The target is a DUF4489 domain-containing protein from *Lacrimispora amygdalina*, and the binder is a 64-residue minibinder built from one short strand followed by two helices.

Target sequence: MSLLSPSHFHYDNELCKQSSVTLKCVSTGTVTIPVGASNTQITIINVPLNISALCNQIIKIEFACNITLIEPQTDSILLIFQINRHCSNMIQNIPVGQRWIFSNISNFVSVGTFSFFVCDSDFNTEECCTYTVDVTPLVTTSGAIISNSILSATAVSNI

Starting design: MSKGIYYGEITAEDLARVLAALVEELIEAIKNGEPEERIARIAKSIESVIEEIEEELEEEEEDQ

Folding the sequences together gives this model.
């Protein structure tokens, strides 16, 4: 029996003891949702984030845009927004947080600011991940223009 | 004042309100003799909302 065996010690990783913050922010231009658009999900913006962690991480993902309706007086729109995560070596996108709805049903409002955020945590990855904002048009008797999109991801480690 | 902007998790109740409004749009479009393309778009939207409501109700049954 060796009293000096390395397997007998608990190693503290210096990265696990330090708090860190990583912020990535992206903006993009205009995406048009035409009248009668299919119900197919469309990625409108993405932000890559390098998440190499040996400790707990909490990631806040924030999105904001303007939505302009093309025919608002008599027509309706309903868009479903979902933030998804895709990390290297994964086959599937993983939904993060709830689905968010933007709806304007038979209303005279023609433009609005739309924003939401979600938190991501409790995943075991030491890889780069990309967060996307994906839109599913569910009701498009009106069309819409999604503009001034900005997406940020803030990762806080060892909390 | 923006009455048409809604946030949050999608619920069957929210979708039911959307469905009711779409049915009214459909009835008015038919009464006014609007183009068949617009009537078809409203009908497609109604179908999509119904499918989403069915999905939400299935999730609700699983949680019980």

Everything told here, structures and outcomes alike, was computed by a model that scores predicted interfaces; nothing was measured in a lab.

In the starting design, the binder's strand lay across the target's Q98–F102 stretch and reached F114. Binder I5 sat against target F102, Y7 against F114, and E9 against Q98, while I10, just past the strand, covered I80, R99 and I101. The first helix placed V18 on target L78, A21 on I105 and L22 on V139. The second helix brought most of the charge: binder R38 paired with target D75, and binder E52 and E56 both paired with R99. It also set S48 beside N39 and L138. Each step below made one or more substitutions in the current template, the best design so far.

The first step was E9P, in the binder's strand. The glutamate had rested against target Q98 and made no other contact. With proline there, the design ranked better and became the new template. P9 kept the contact with Q98 and added one with W100, and the backbone of binder Y6 now hydrogen-bonded to S103. A likely reason is that proline's nonpolar ring suits the aromatic face of W100 better than a charged side chain does.

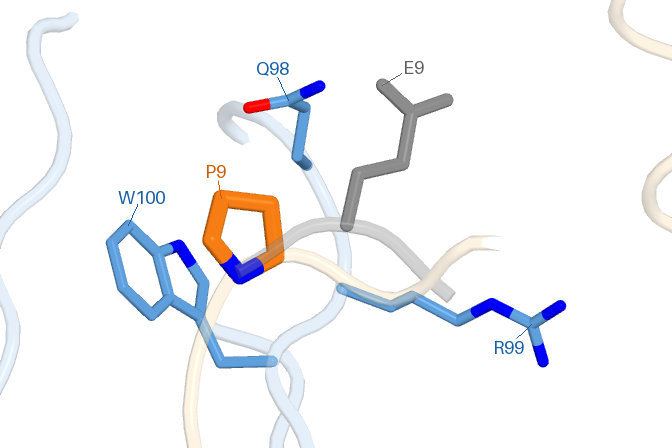
E9P at the binder's strand, with the old side chain in gray, the new one in orange, and target residues Q98, R99 and W100 in blue. Throughout, dashed lines are the polar contacts of just the one model drawn; the text goes by what most predictions agree on, which may be fewer bonds.

The next step joined two substitutions, I5Q/S48N. I5, near the start of the strand, packed against target F102 and N104. S48, on the second helix, hydrogen-bonded to N39 and touched L138. The double change outperformed the template in silico and replaced it. Q5 still covered F102 and N104 but also hydrogen-bonded to N104; N48 kept its bond to N39 and gained one to the backbone of L138. Side-chain amides probably suit these polar spots, though the pair was tested together and neither change can be credited alone.

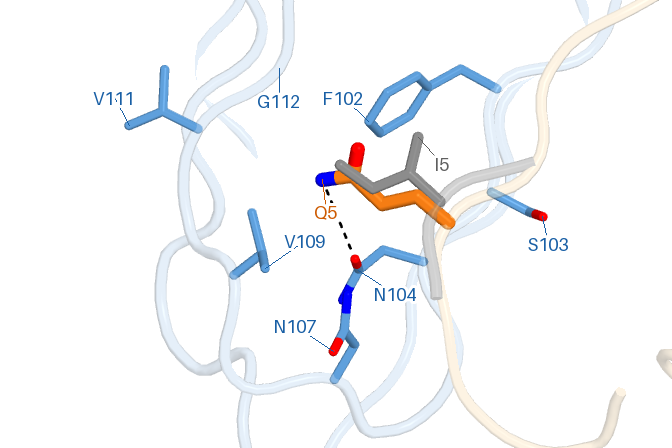
The I5Q half of the double substitution, near target residues F102, S103, N104, N107, V109, V111 and G112.

R41V came next, on the second helix, where the arginine's side chain lay against target V35. Predicted affinity was essentially unchanged, so the template stayed as it was. V41 touched V35, G36 and T141, a slightly wider nonpolar contact. Elsewhere, however, binder E25 lost a hydrogen bond to S106 and came close to D75, which carries the same negative charge. Those gains and losses may have cancelled.

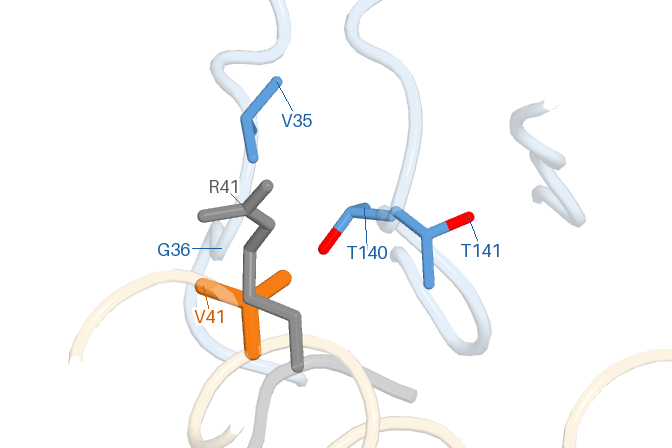
R41V on the second helix, with target residues V35, G36, T140 and T141.

The following step returned to the strand with Q5E, swapping an amide for a carboxylate of nearly the same size. Q5 had been packing on target F102 and N104 and hydrogen-bonding to N104. The variant ranked worse and was dropped. E5 kept only faint contact with S103 and N104, and the hydrogen bond was gone. Since the size hardly changed, the added negative charge is the likeliest culprit: it has no positive partner among the residues it faces.

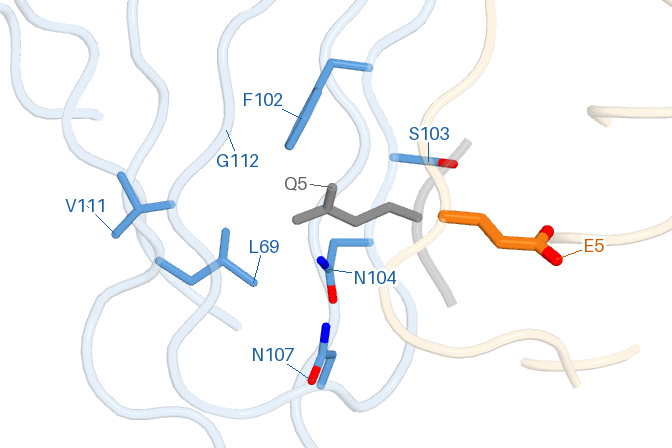
Q5E in the strand, with target residues L69, F102, S103, N104, N107, V111 and G112.

L22F then enlarged a nonpolar side chain on the first helix, where the leucine had packed against target V139. This was expected to be a far weaker binder, and the template was kept. The model no longer settled on a trustworthy placement for the binder, so there are no new contacts to interpret. The bulkier aromatic ring may simply not fit in the space leucine filled.

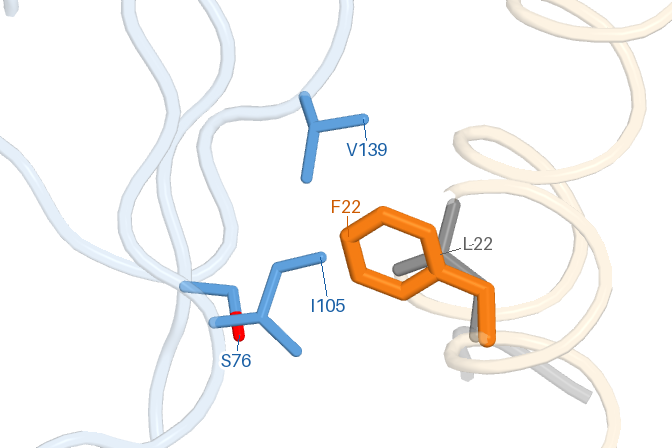
L22F on the first helix, with target residues S76, I105 and V139.

The next substitution, E25Q, sat one helical turn further along. E25 hydrogen-bonded to target S76 and S106. Removing its charge left the design level with the template, which was retained. Q25 made the same two hydrogen bonds, while binder Y6 lost its contact with I101. An amide can bond to serines much as a carboxylate can, which may be why little changed.

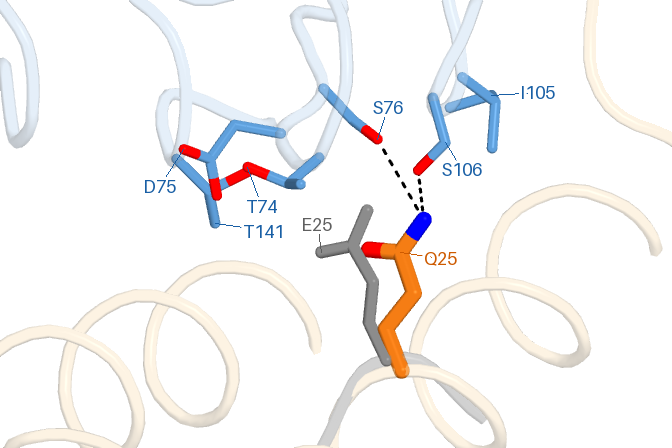
E25Q on the first helix, with target residues T74, D75, S76, I105, S106 and T141.

Position 25 changed again in K3A/E25R. K3, ahead of the strand, packed on target S106, and E25 still held its hydrogen bonds to S76 and S106. The pair scored about even with the template, which did not change. A3 stayed in touch with S106, while R25 gave up both serines for a salt bridge with D75. One plausible reading is that a new charge pair made up for the lost hydrogen bonds, but with two substitutions made at once, their separate effects are hidden.

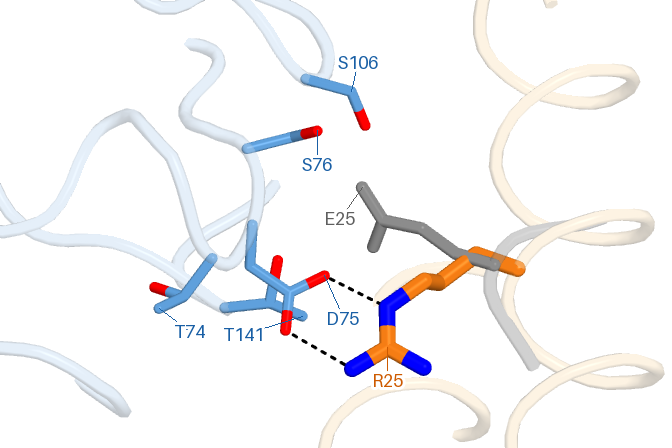
The E25R half of K3A/E25R, with target residues T74, D75, S76, S106 and T141.

I10W was the next step. I10 packed on target I80, R99 and I101, and its backbone paired with that of R99. With tryptophan in its place, predicted affinity was lower, and the template stood. W10 kept the backbone pairing and the contacts with R99 and I101 but lost I80. The large ring system was probably too big to settle where isoleucine had reached all three residues.

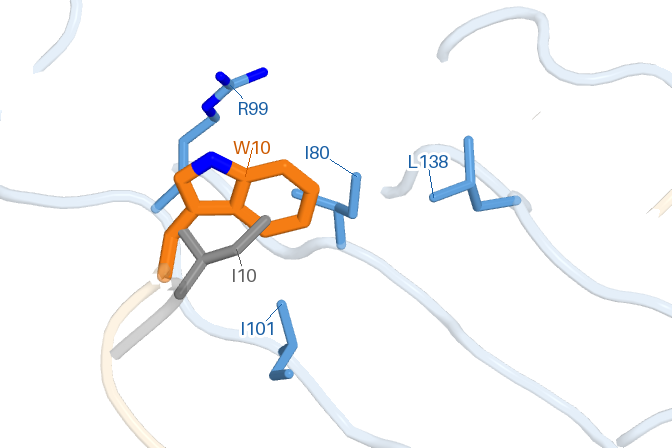
I10W just past the strand, with target residues I80, R99, I101 and L138.

Then came G8D, in the middle of the strand. G8 has no side chain, and its backbone hydrogen-bonded to the backbone of target I101. The variant ranked far worse and was set aside. The whole binder shifted: D8 only grazed R99, the backbone pairing at I101 disappeared, and so did the one between binder G4 and target I105. Contacts from K3 to S106 and from Q5 to F102 went too. New contacts from R41 and K44 on the second helix did not make up for this. A side chain where there had been none probably crowded the strand away from its partner.

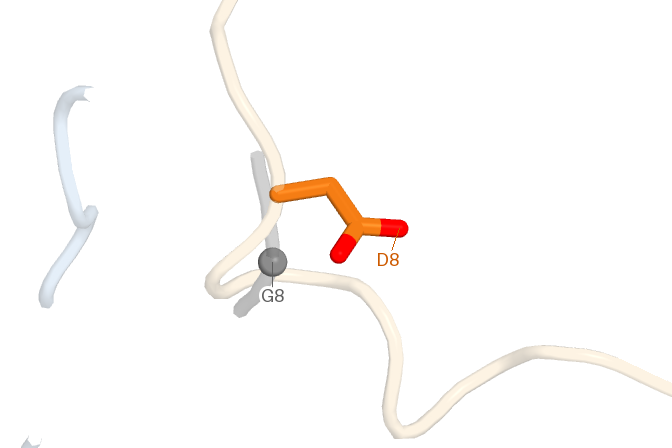
G8D, with the old binder laid onto the new pose and no target residue close enough to be drawn.

D14Y moved to the start of the first helix, where the aspartate came only loosely near target I101. The tyrosine version was expected to bind more strongly and became the template. Y14 packed on I101 and S103 and hydrogen-bonded to S103. Tyrosine offers both an aromatic ring and a hydroxyl, which probably suits a spot where a nonpolar residue sits beside a polar one.

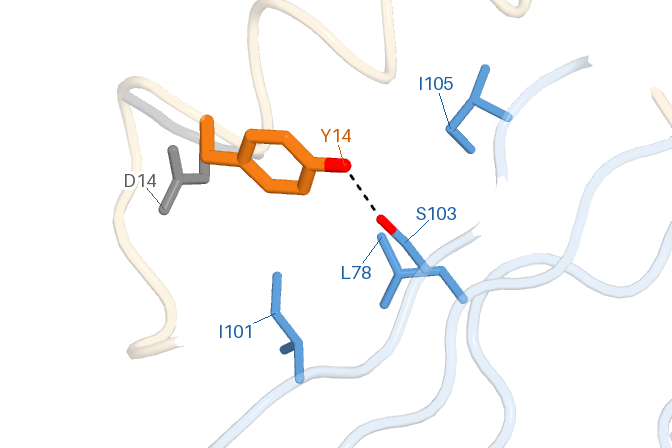
D14Y at the start of the first helix, with target residues L78, I101, S103 and I105.

The next step paired two distant positions, P9L/E56S. P9 packed on target W100, and E56, late in the second helix, formed a salt bridge with R99. Together the changes underperformed the template in silico by a wide margin and were discarded. L9 held no lasting contact with the target, and S56 kept only a hydrogen bond to R99. Losing the ring against W100 and the charge opposite R99 could each have hurt; the test does not say which mattered more.

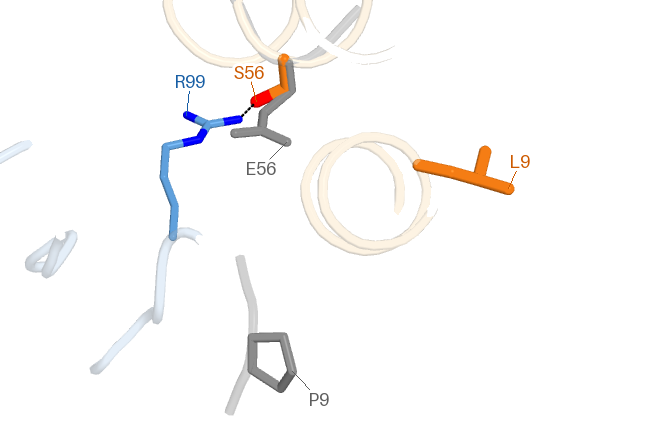
P9L/E56S, with the old binder laid onto the new pose and target residue R99.

E25M put a nonpolar side chain at position 25, where in this template the glutamate made only slight contact with target T74, S76, S106 and T141. The ranking hardly moved, and the template carried on unchanged. M25 packed on T141. Because the glutamate was contributing so little, there was probably not much to lose or gain.

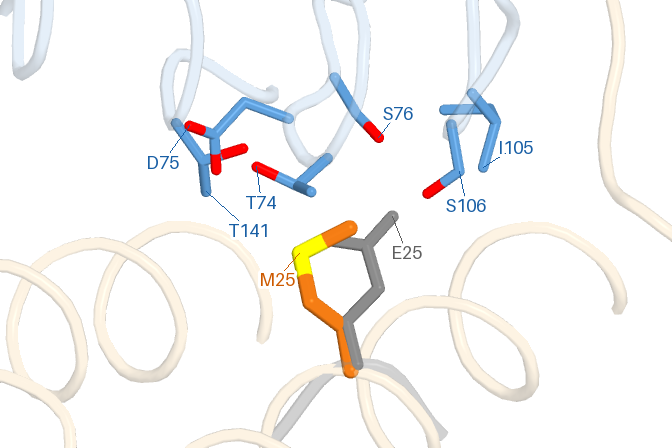
E25M on the first helix, with target residues T74, D75, S76, I105, S106 and T141.

K44Q addressed a second-helix residue with no lasting contact with the target. The outcome was a tie, and the template remained. Q44 made no lasting contact either, which fits a position outside the interface.

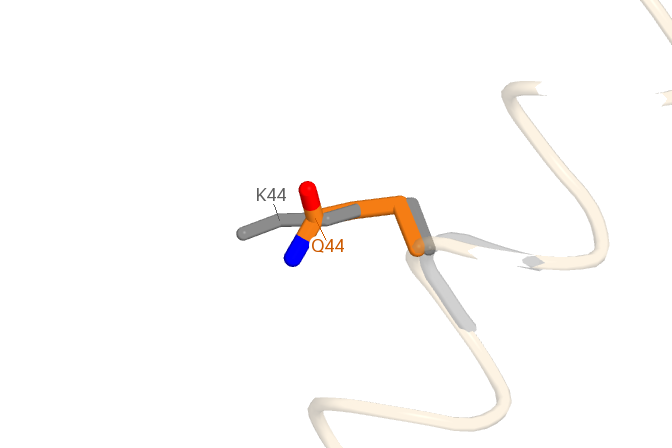
K44Q on the second helix, with no target residue close enough to be drawn.

Y7Q followed, back in the strand. Y7 packed on target F102 and F114. Its replacement by glutamine ranked better and became the template. Q7 still lay against both phenylalanines and added a hydrogen bond to the backbone of T113. Glutamine's amide probably gained that bond while the rest of the side chain kept the aromatic residues covered.

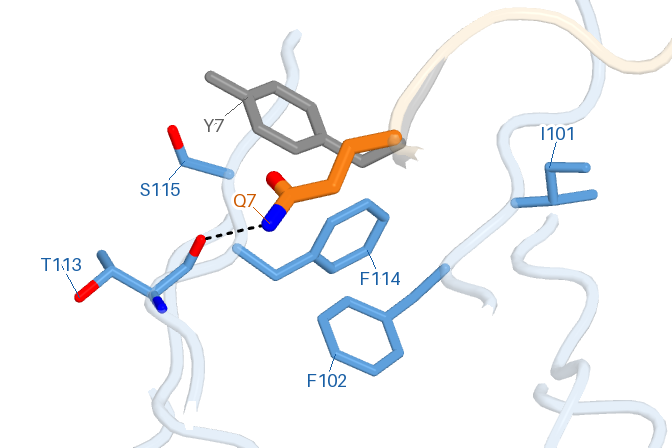
Y7Q in the strand, with target residues I101, F102, T113, F114 and S115.

K44Q was then tried a second time, now with Q7 in the template. The lysine was still clear of the target. Again the predictions saw no real difference, and K44 stayed. The glutamine found nothing to touch, so the change at position 7 had not made this site matter.

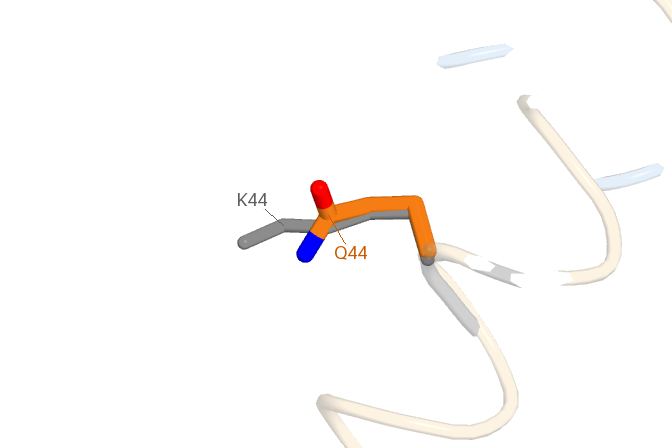
K44Q on the template carrying Q7, with no target residue close enough to be drawn.

One more step revisited position 5 with Q5T. Q5 packed on target F102 and hydrogen-bonded to N104. Threonine matched the template without beating it, so Q5 was kept. T5 packed on F102 and hydrogen-bonded to both N104 and N107. A small, neutral, polar side chain can evidently meet the same needs in the model.

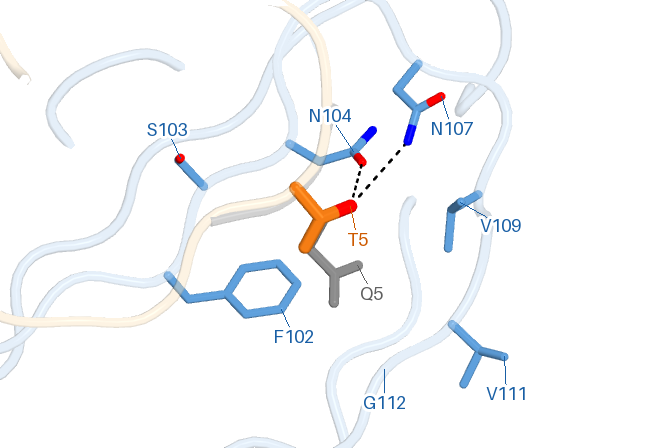
Q5T in the strand, with target residues F102, S103, N104, N107, V109, V111 and G112.

That was the last step, so the best design is the template that came out of Y7Q. It carries I5Q, Y7Q, E9P, D14Y and S48N, and it is predicted to be a far stronger binder than the starting design.

Final design: MSKGQYQGPITAEYLARVLAALVEELIEAIKNGEPEERIARIAKSIENVIEEIEEELEEEEEDQ

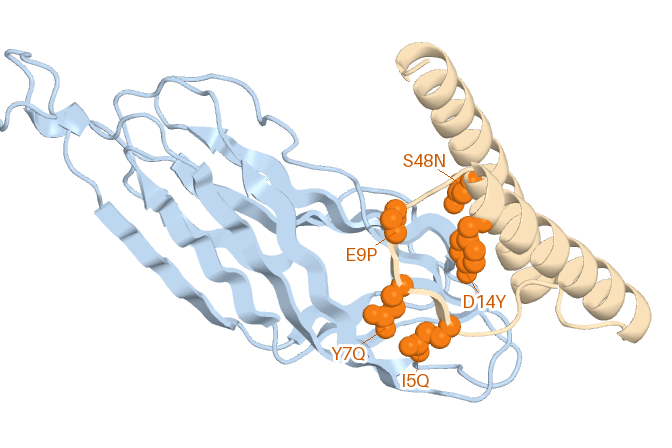
The whole final complex, with the target in pale blue, the binder in pale orange, and the side chains that differ from the start as orange spheres.

What the predictions favor for this target is, first, a strand that pairs closely with target residues R99 to I105. Position 8 there should stay glycine, since aspartate cost the pairing. Position 5 calls for a neutral polar side chain, glutamine or threonine, that can cover F102 and bond to N104; a negative charge should be avoided. Position 7 did better with glutamine than tyrosine, combining cover for F102 and F114 with a bond to T113. Proline at 9 suits W100, and the poor result with leucine agrees, though E56S came with it. Isoleucine at 10 fits where tryptophan does not.

On the helices, tyrosine at 14 is favored for reaching I101 and S103, and leucine at 22 should not be swapped for phenylalanine. Asparagine at 48 makes good contacts with N39 and L138, but its benefit was never separated from that of Q5. The charges also look well matched: binder R38 faces D75, and binder E52 and E56 face R99. Only E56 was changed, and only alongside P9L, so the value of these pairs remains an inference. Positions 25, 41 and 44 tolerated every change tried, which makes them poor places to look for large gains.